# Substitutions in a minibinder against Arabidopsis 2-MMP

A glutamate set among histidines marks this site on metalloendoproteinase 2-MMP from Arabidopsis thaliana. It belongs to the familiar catalytic motif of the matrix metalloproteinases, whose histidines normally hold zinc. Nothing here is measured: all structures and outcomes come from computational prediction.

Target sequence: YTLFPGEPRWPRNRRDLTYAFDPKNPLTEEVKSVFSRAFGRWSDVTALNFTLSESFSTSDITIGFYTGDHGDGEPFDGVLGTLAHAFSPPSGKFHLDADENWVVSGDLDSFLSVTAAVDLESVAVHEIGHLLGLGHSSVEESIMYPTITTGKRKVDLTNDDVEGIQYLYGANPNFNGTTSPPSTTKHQRDTGGFS

Starting minibinder, 94 residues: SELERESRRLAAEIFREVERMSPEDRREFRRLVRARLARHRAARAARRSRRPPALFALGDFPSPDGEYVMYEIDDIEVRRDILRMARRILRRRQ

Predicted starting complex, target first:
């Protein structure tokens, strides 16, 4: 993993970060749950908590989907070109192209394959890493590798991602040294009769 | 695929070159990348009767202001051109 020069991070006394969506562009609950899961992947391995706030102007992390020129000097220009941008701590700004063909359900195989399909959760997990202070990684399988492939889903943190975020913020007290989802996913087909 | 692996390798090389750039060089590089992508979009629109090539997302590049900008690039030759631009900028500083 790499870090920004000076290793910027959210302050030690600020482990309960808030995030909010720009009210000018209302989002579906399905879209909001993508971001909840993306934040959850980072909070599962480190001592950060993320809480959805209704106050856009006072939240630590602000998320917006915008079209064209939205006043930050990086206009979105349709399906090809600029996809998203995020800023290092303490800015907290996260902007996405509203005109992009985002896949929200995570089901890339049933989506129309004639155009670029971009998995929203994969982009969100990567960009949140930048919002928290991680730079790029040379580890190809890592979330923080510089590229995301269209038609692919990559949402699971690798050991490189975990090492980077835990260097900045420490481990989640419940972290058991794995990068896997909670054990409930592993037992999804079990009848659950064990005690 | 082999094209996806080569595209990722090109992106990694571009990233290394960009990390060596000054903030001023990164601003120039960003303008050149945007211009190259605009030419690619125009050429692709002119060929709209053809099936589009396989898509490969190029990841984000650091900007001088602590920003990362993610670009969508669907052509391996465009990535090769971007790498050549980065190397040309760095040669001017040597």
């Amino acid at each position: 993993y790499t870090l920004f020069p000076g290793e910027p991070r959210w302050p030690r006394n600020r482990r309960d970060l808030t995030y909010a969506f720009d009210p000018k562009n209302p989002l579906t609950e399905e879209v909001k749950s993508v971001f909840s899961r993306a934040f959850g992947r980072w909070s599962d391995v480190t001592a950060l908590n993320f809480t959805l706030s209704e106050s856009f102007s006072t939240s630590d992390i602000t998320i917006g989907f915008y079209t064209g020129d939205h006043g930050d000097g990086e206009p979105f220009d349709g399906v090809l070109g600029t996809l998203a941008h995020a800023f290092s701590p303490p800015s907290g700004k996260f902007h996405l192209d509203a005109d992009e063909n985002w896949v929200v359900s995570g089901d890339l195989d049933s989506f129309l394959s004639v155009t670029a399909a971009v998995d929203l959760e994969s982009v969100a997990v990567h960009e949140i890493g930048h919002l928290l202070g991680l730079g790029h990684s040379s580890v190809e399988e890592s979330i923080m590798y510089p590229t995301i492939t269209t038609g692919k889903r990559k949402v699971d943190l690798t050991n490189d991602d975990v090492e980077g975020i835990q260097y900045l913020y420490g481990a989640n007290p419940n972290f058991n040294g794995t990068t896997s989802p909670p054990s409930t996913t592993k037992h999804q087909r079990d009848t659950g009769g064990f005690s | 695929s082999e094209l996806e692996r080569e595209s990722r390798r090109l992106a990694a090389e571009i990233f290394r070159e960009v990390e060596r750039m000054s903030p001023e060089d990164r601003r120039e590089f960003r303008r050149l990348v945007r211009a190259r992508l605009a030419r690619h979009r125009a050429a692709r629109a002119a060929r709209r009767s053809r099936r589009p090539p396989a898509l490969f997302a190029l990841g984000d590049f650091p900007s001088p202001d602590g920003e990362y900008v993610m670009y969508e690039i669907d052509d391996i030759e465009v990535r090769r051109d971007i790498l050549r631009m980065a190397r040309r900028i760095l040669r001017r500083r040597q």

The binder lays two strands into the site. On the first, Asp60 hydrogen bonds to the target's His126, His130 and His136, close to that glutamate, Glu127. The second pairs with the target backbone between Gly81 and Ala86, while two binder helices cover the flanking loops. Each mutant is compared with its parent, the best design up to that point.

## A12G/F15H/F56R/F61L

With A12G/F15H/F56R/F61L, computed binding stays about level. On the binder's first strand, Phe56 only grazes target Thr150, whereas Arg56 hydrogen bonds to Thr150 and the Ala116 backbone and forms a salt bridge with Glu100. In the first helix, Gly12 gains a backbone hydrogen bond to target Tyr145, and His15 trades Pro146 for Ser137 and Ser138. Against this, Leu61 loses a faint contact with target His136, and binder Arg41 and Glu67 release Asp77 and His85, respectively. Gains and losses may cancel, and the starting design remains the parent.

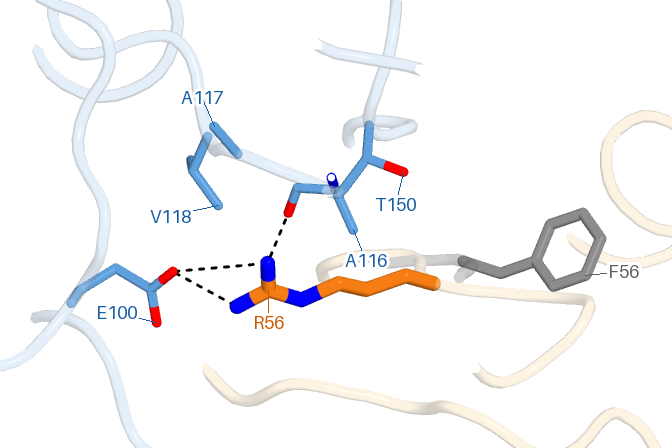
F56R, with the old side chain in gray, the new one in orange, and target Glu100, Ala116 and Thr150 among the residues in blue. These views use one predicted model apiece and draw its polar contacts as dashes; the description keeps to bonds found in a majority of the models.

## A12G/F15H/G59L/F61L

The combination A12G/F15H/G59L/F61L ranks better and becomes the parent. Binder His15 rests against target His136 and Pro146 as the phenylalanine does, and its polar ring adds a hydrogen bond to His136. Gly12 has no persistent partner, while Leu59 and Leu61 in the first strand merely skim the target. The new hydrogen bond may help, as may replacing a flexible glycine within a strand, but this mutant cannot separate the four substitutions.

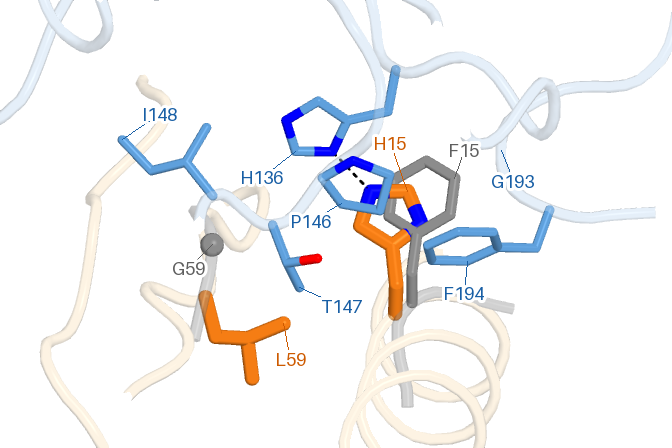
F15H and G59L, shown with target His136, Pro146, Thr147 and Ile148.

## G66E

G66E is predicted to weaken binding severely. Binder Gly66 lies in the loop leading into the second strand, where its backbone hydrogen bonds to target Ser88. With glutamate there, the binder cannot be placed reliably. The loop may need a conformation that only glycine adopts easily.

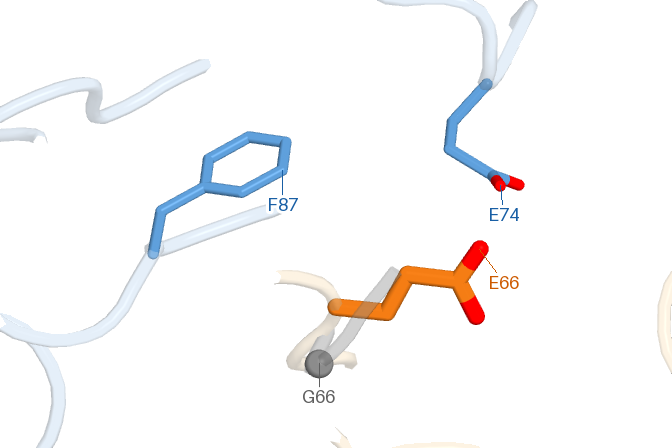
G66E near target Glu74 and Phe87, with the old binder overlaid on the new pose.

## S7A

With S7A, computed binding goes up sharply, and the substitution is kept. Neither serine nor alanine at this position in the first helix has a lasting target contact. Next door, however, binder Arg8 gains a backbone hydrogen bond to target Tyr145 and contact with Thr147, and the more distant Arg41 recovers its salt bridge with Asp77. Alanine favors helices more than serine does, so a steadier helix is a plausible, indirect explanation.

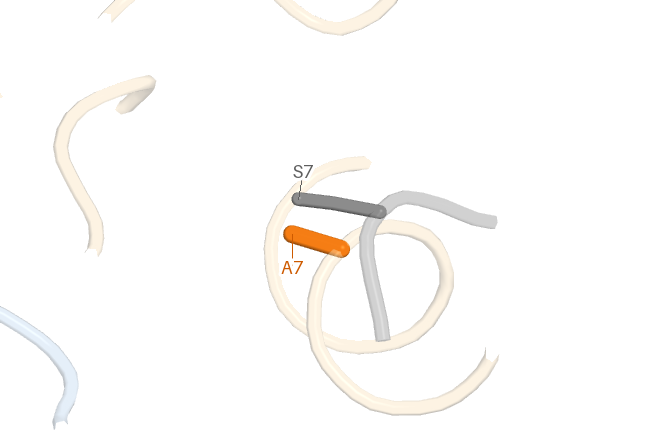
S7A, with no target residue near enough to be drawn.

## F56R

On its own, F56R is predicted to bind better, giving a new parent. By now binder Phe56 already leans on target Ala116 and Thr150 and pairs with the Thr150 backbone. Arginine preserves all that, while adding a salt bridge to Glu100 and a hydrogen bond to the Ala116 backbone. Its long stem probably substitutes for the ring while its charged tip reaches polar partners. The same substitution is part of the neutral first mutant, so a combined result can be a poor guide to its parts.

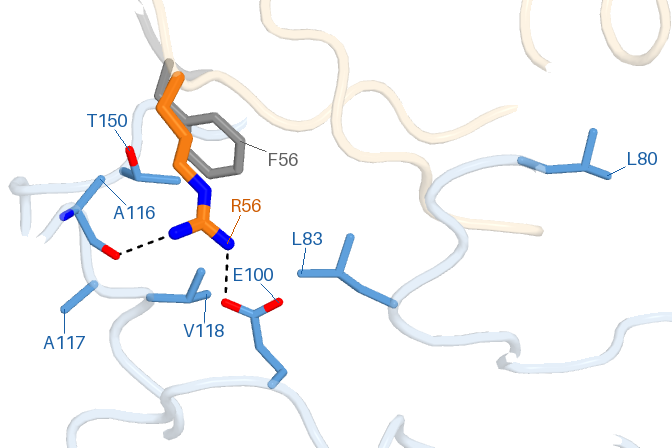
F56R among target Leu80, Leu83, Glu100, Ala116 and Thr150.

## E67H

The predicted effect of E67H is strongly negative. In the parent, Glu67 on the second strand hydrogen bonds to target His85 and lies against His85 and Phe87. It also sits near target Glu74, so removing its charge might seem helpful, yet the histidine mutant has no dependable placement. The glutamate's fit with His85 may matter more than that repulsion.

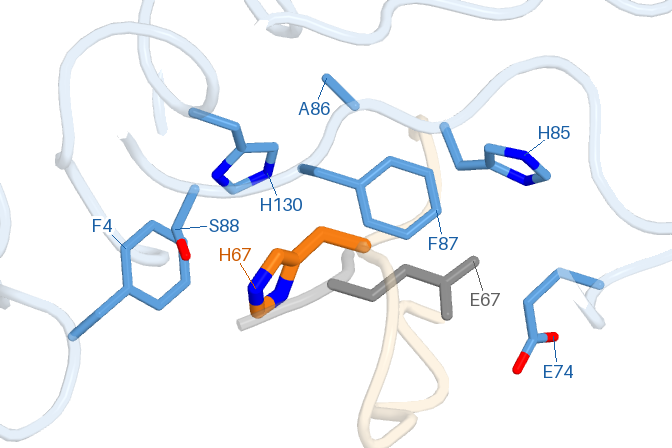
E67H beside target Glu74, His85, Ala86 and Phe87.

## M70K

M70K ranks far worse. From the second strand, binder Met70 reaches into a largely nonpolar pocket lined by target Ala84, Val123, His126 and Ile148. Lysine keeps the backbone pairing and even adds a salt bridge to Glu127 and a hydrogen bond to His126. It loses the packing against Ala84 and Ile148, however, and binder Arg8 parts from target Glu140. Burying a charge here probably costs more than the new polar bonds repay.

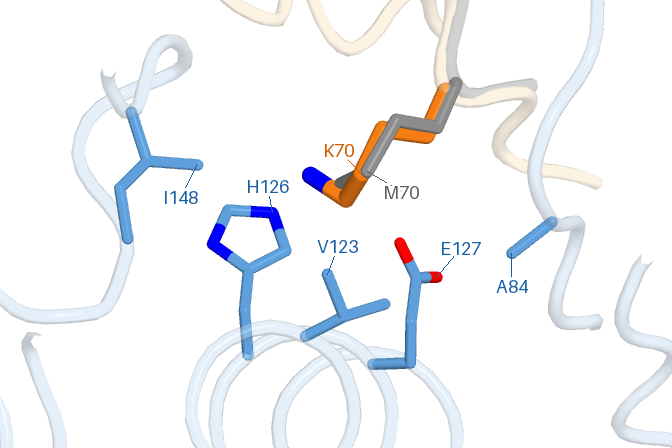
M70K surrounded by target Ala84, Val123, His126, Glu127 and Ile148.

## L59G

Computed binding goes down steeply with L59G, which restores the starting residue. Binder Leu59 only brushes target Pro146 and Thr147, yet without it the arrangement of the complex becomes uncertain. Such light contacts do not explain the loss. Leucine may instead support the first strand's shape, at least in this parent.

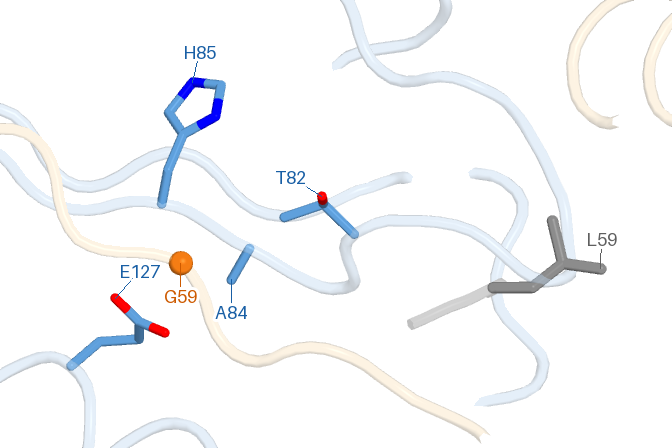
L59G with target Thr82, Ala84, His85 and Glu127, the old binder superposed on the new pose.

## L59S

L59S is predicted to bind much worse. The parent's glancing contacts with target Pro146 and Thr147 again give way to a complex too uncertain to interpret. Serine restricts the backbone more than glycine does, so the position seems to need side-chain bulk as well.

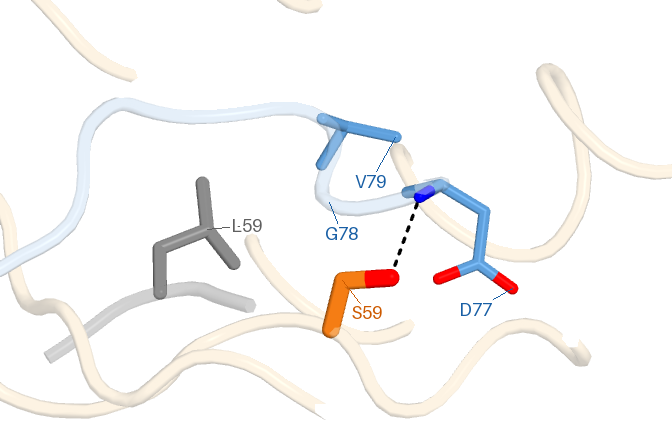
L59S with target Asp77, Gly78 and Val79, the old binder laid over the new pose.

## D60G

D60G has a large negative predicted effect. Binder Asp60 pairs with the backbone of target Pro146 and hydrogen bonds to His126, His130 and His136. Glycine removes the carboxylate and loosens the strand, and no trustworthy binding mode emerges. An acid appears to suit this metal-binding histidine cluster despite the like charge of Glu127 nearby.

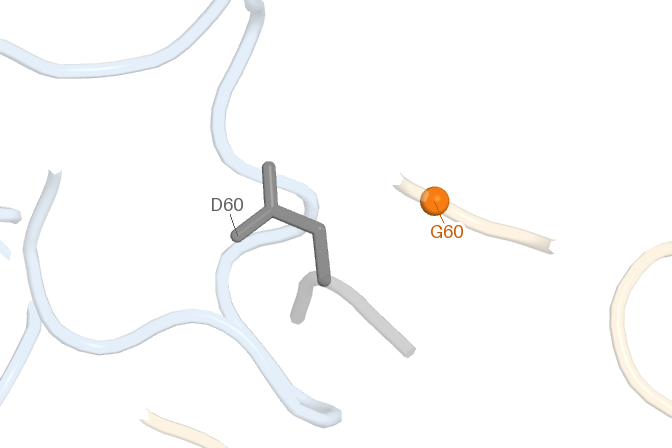
D60G, with the old binder overlaid on the new pose and no target residue close enough to draw.

## G66A

The G66A mutant ranks far worse than its parent. Adding just a methyl group to the binder loop that hydrogen bonds to target Ser88 leaves the docking unresolved. Since alanine and glutamate fare alike, backbone geometry or lack of room is a likelier cause than charge.

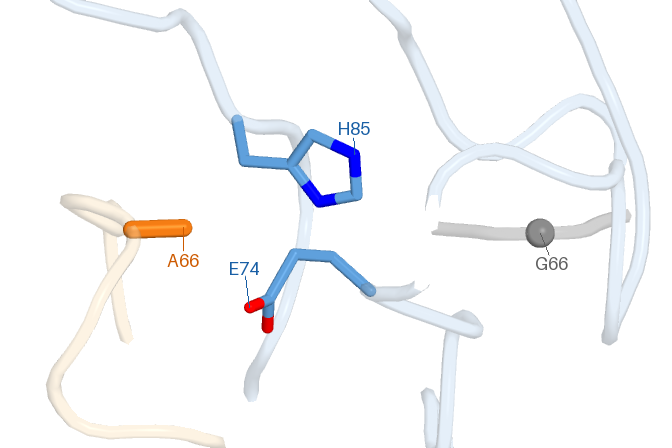
G66A near target Glu74 and His85, with the old binder superposed on the new pose.

## E72S

E72S is predicted to weaken binding greatly. Binder Glu72, on the second strand, pairs with the backbone of target Gly81 and lies near the like charge of Glu100. Serine could in principle keep the pairing and ease the repulsion, but the mutant finds no well-defined position on the target. The contacts leave this result unexplained.

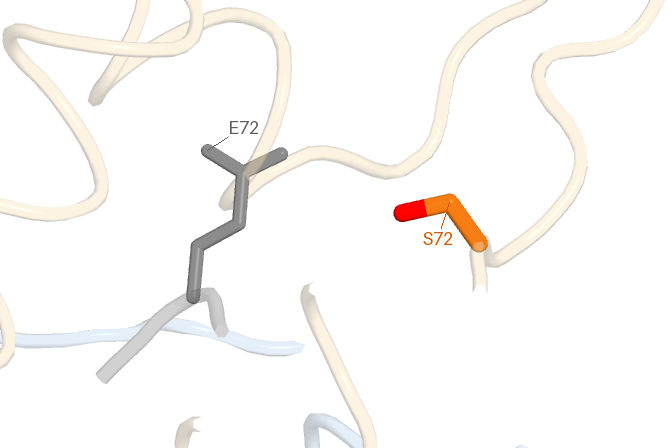
E72S, with the old binder laid over the new pose and no target residue within drawing range.

## L58W

With L58W, computed binding goes up slightly, enough to make this the parent. Like leucine, Trp58 on the first strand sits against target Leu83 and Ile148 and makes backbone hydrogen bonds to Thr147 and Ile148. It gives up contact with Thr150, and binder Arg56 no longer leans on Ala116. Elsewhere, binder Glu19 meets target Thr2 and Tyr71 meets Leu80. This hydrophobic patch seems to accept either side chain, with the larger ring perhaps filling it a little better.

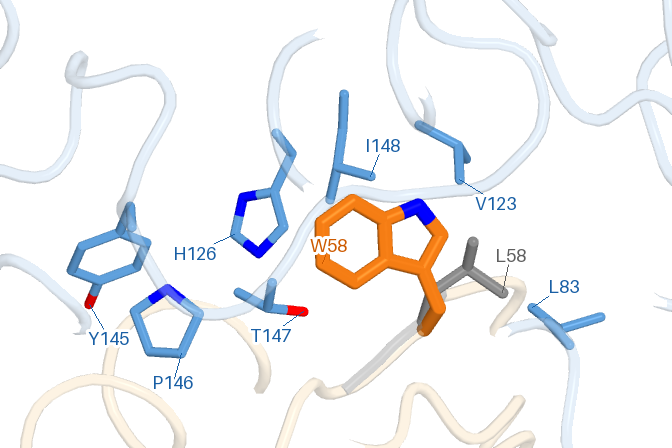
L58W among target Leu83, Val123, His126, Thr147 and Ile148.

## L59Q

L59Q ranks about the same, so leucine stays. Binder Gln59 skims target Pro146 and Thr147 just as leucine does, with a few contacts added elsewhere, including a hydrogen bond from binder Arg41 to the Leu80 backbone. Taken with glycine and serine, this suggests that size or strand preference matters more here than hydrophobicity.

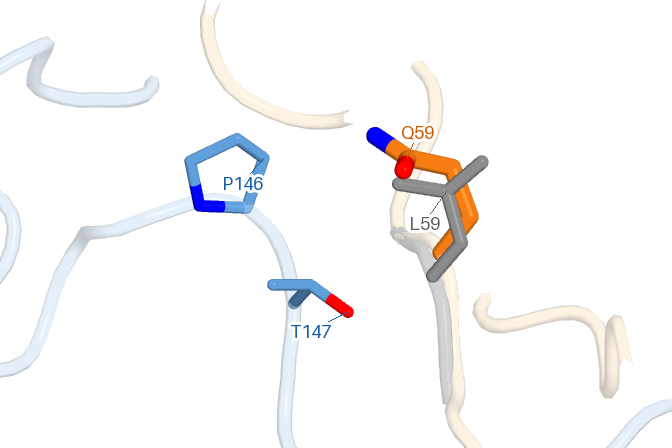
L59Q next to target Pro146 and Thr147.

## R8M

The predicted effect of R8M is neutral, and the parent is unchanged. In the first helix, methionine retains arginine's contacts with target Glu140 and Thr147 and its backbone hydrogen bond to Tyr145, and also settles against that tyrosine. The salt bridge to Glu140 passes to binder Arg5, which may compensate for the missing charge.

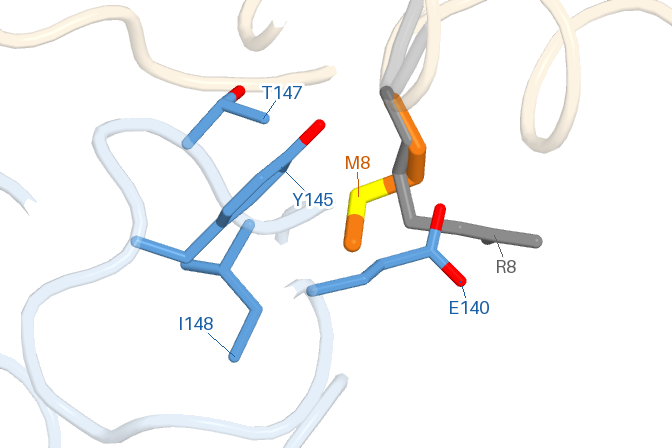
R8M with target Glu140, Tyr145, Thr147 and Ile148.

## G12M

G12M is predicted to bind worse and is not kept. Binder Gly12 offers a backbone hydrogen bond to target Tyr145, which methionine exchanges for packing against Ser138, Tyr145 and Pro146. Along the same helix, Arg8 loses target Thr147, His15 loses Ser138, and Glu19 loses Thr2 and comes near the like charge of Asp190. Despite some new contacts, the bulky side chain probably shifts a helix that prefers to lie close.

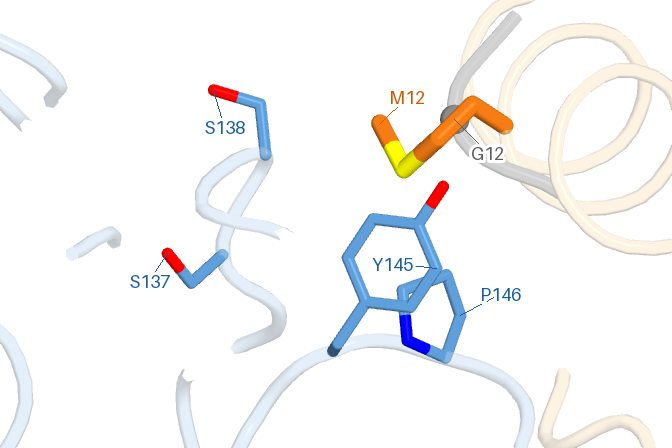
G12M facing target Ser137, Ser138, Tyr145 and Pro146.

## The design with S7A/A12G/F15H/F56R/L58W/G59L/F61L

The best design overall is the parent established by L58W. It ranks far better than the start, and its interface is predicted with confidence.

Final sequence: SELEREARRLAGEIHREVERMSPEDRREFRRLVRARLARHRAARAARRSRRPPALRAWLDLPSPDGEYVMYEIDDIEVRRDILRMARRILRRRQ

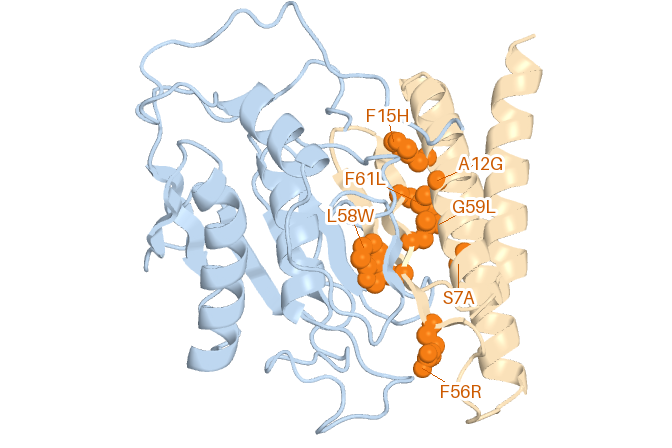
The whole final complex, with the target in pale blue, the binder in pale orange and side chains that differ from the start as orange spheres.

## What this target wants from a binder

The predictions favor two strands paired with the target backbone. The first carries an aspartate at binder position 60 for the histidine cluster and a large hydrophobic residue at 58 for target Leu83 and Ile148. Arginine is preferred to phenylalanine at 56, although the final complex shows it holding Thr150 without a steady salt bridge to Glu100. Position 59 calls for a reasonably large side chain, such as leucine or glutamine. On the second strand, the predictions favor methionine at 70, facing target Val123, and glutamates at 67 and 72, with glycine at 66 just before it. Binder Tyr68 also covers target Phe4, His130 and His136, but no mutant tests it.

In the first helix, alanine is favored at 7 and glycine over methionine at 12, while 8 accepts arginine or methionine. His15 lies against target His136, though its own contribution is not isolated. Arginines on the second helix, also untested, engage target Glu74 and the loop around Leu80.

The predictions disfavor a buried lysine at 70, a side chain at 66, very small residues at 59, bulk at 12, and the tested replacements of the acids at 60, 67 and 72. Binder positions 7 and 59 show that a residue with little or no target contact can still have a large effect on computed binding.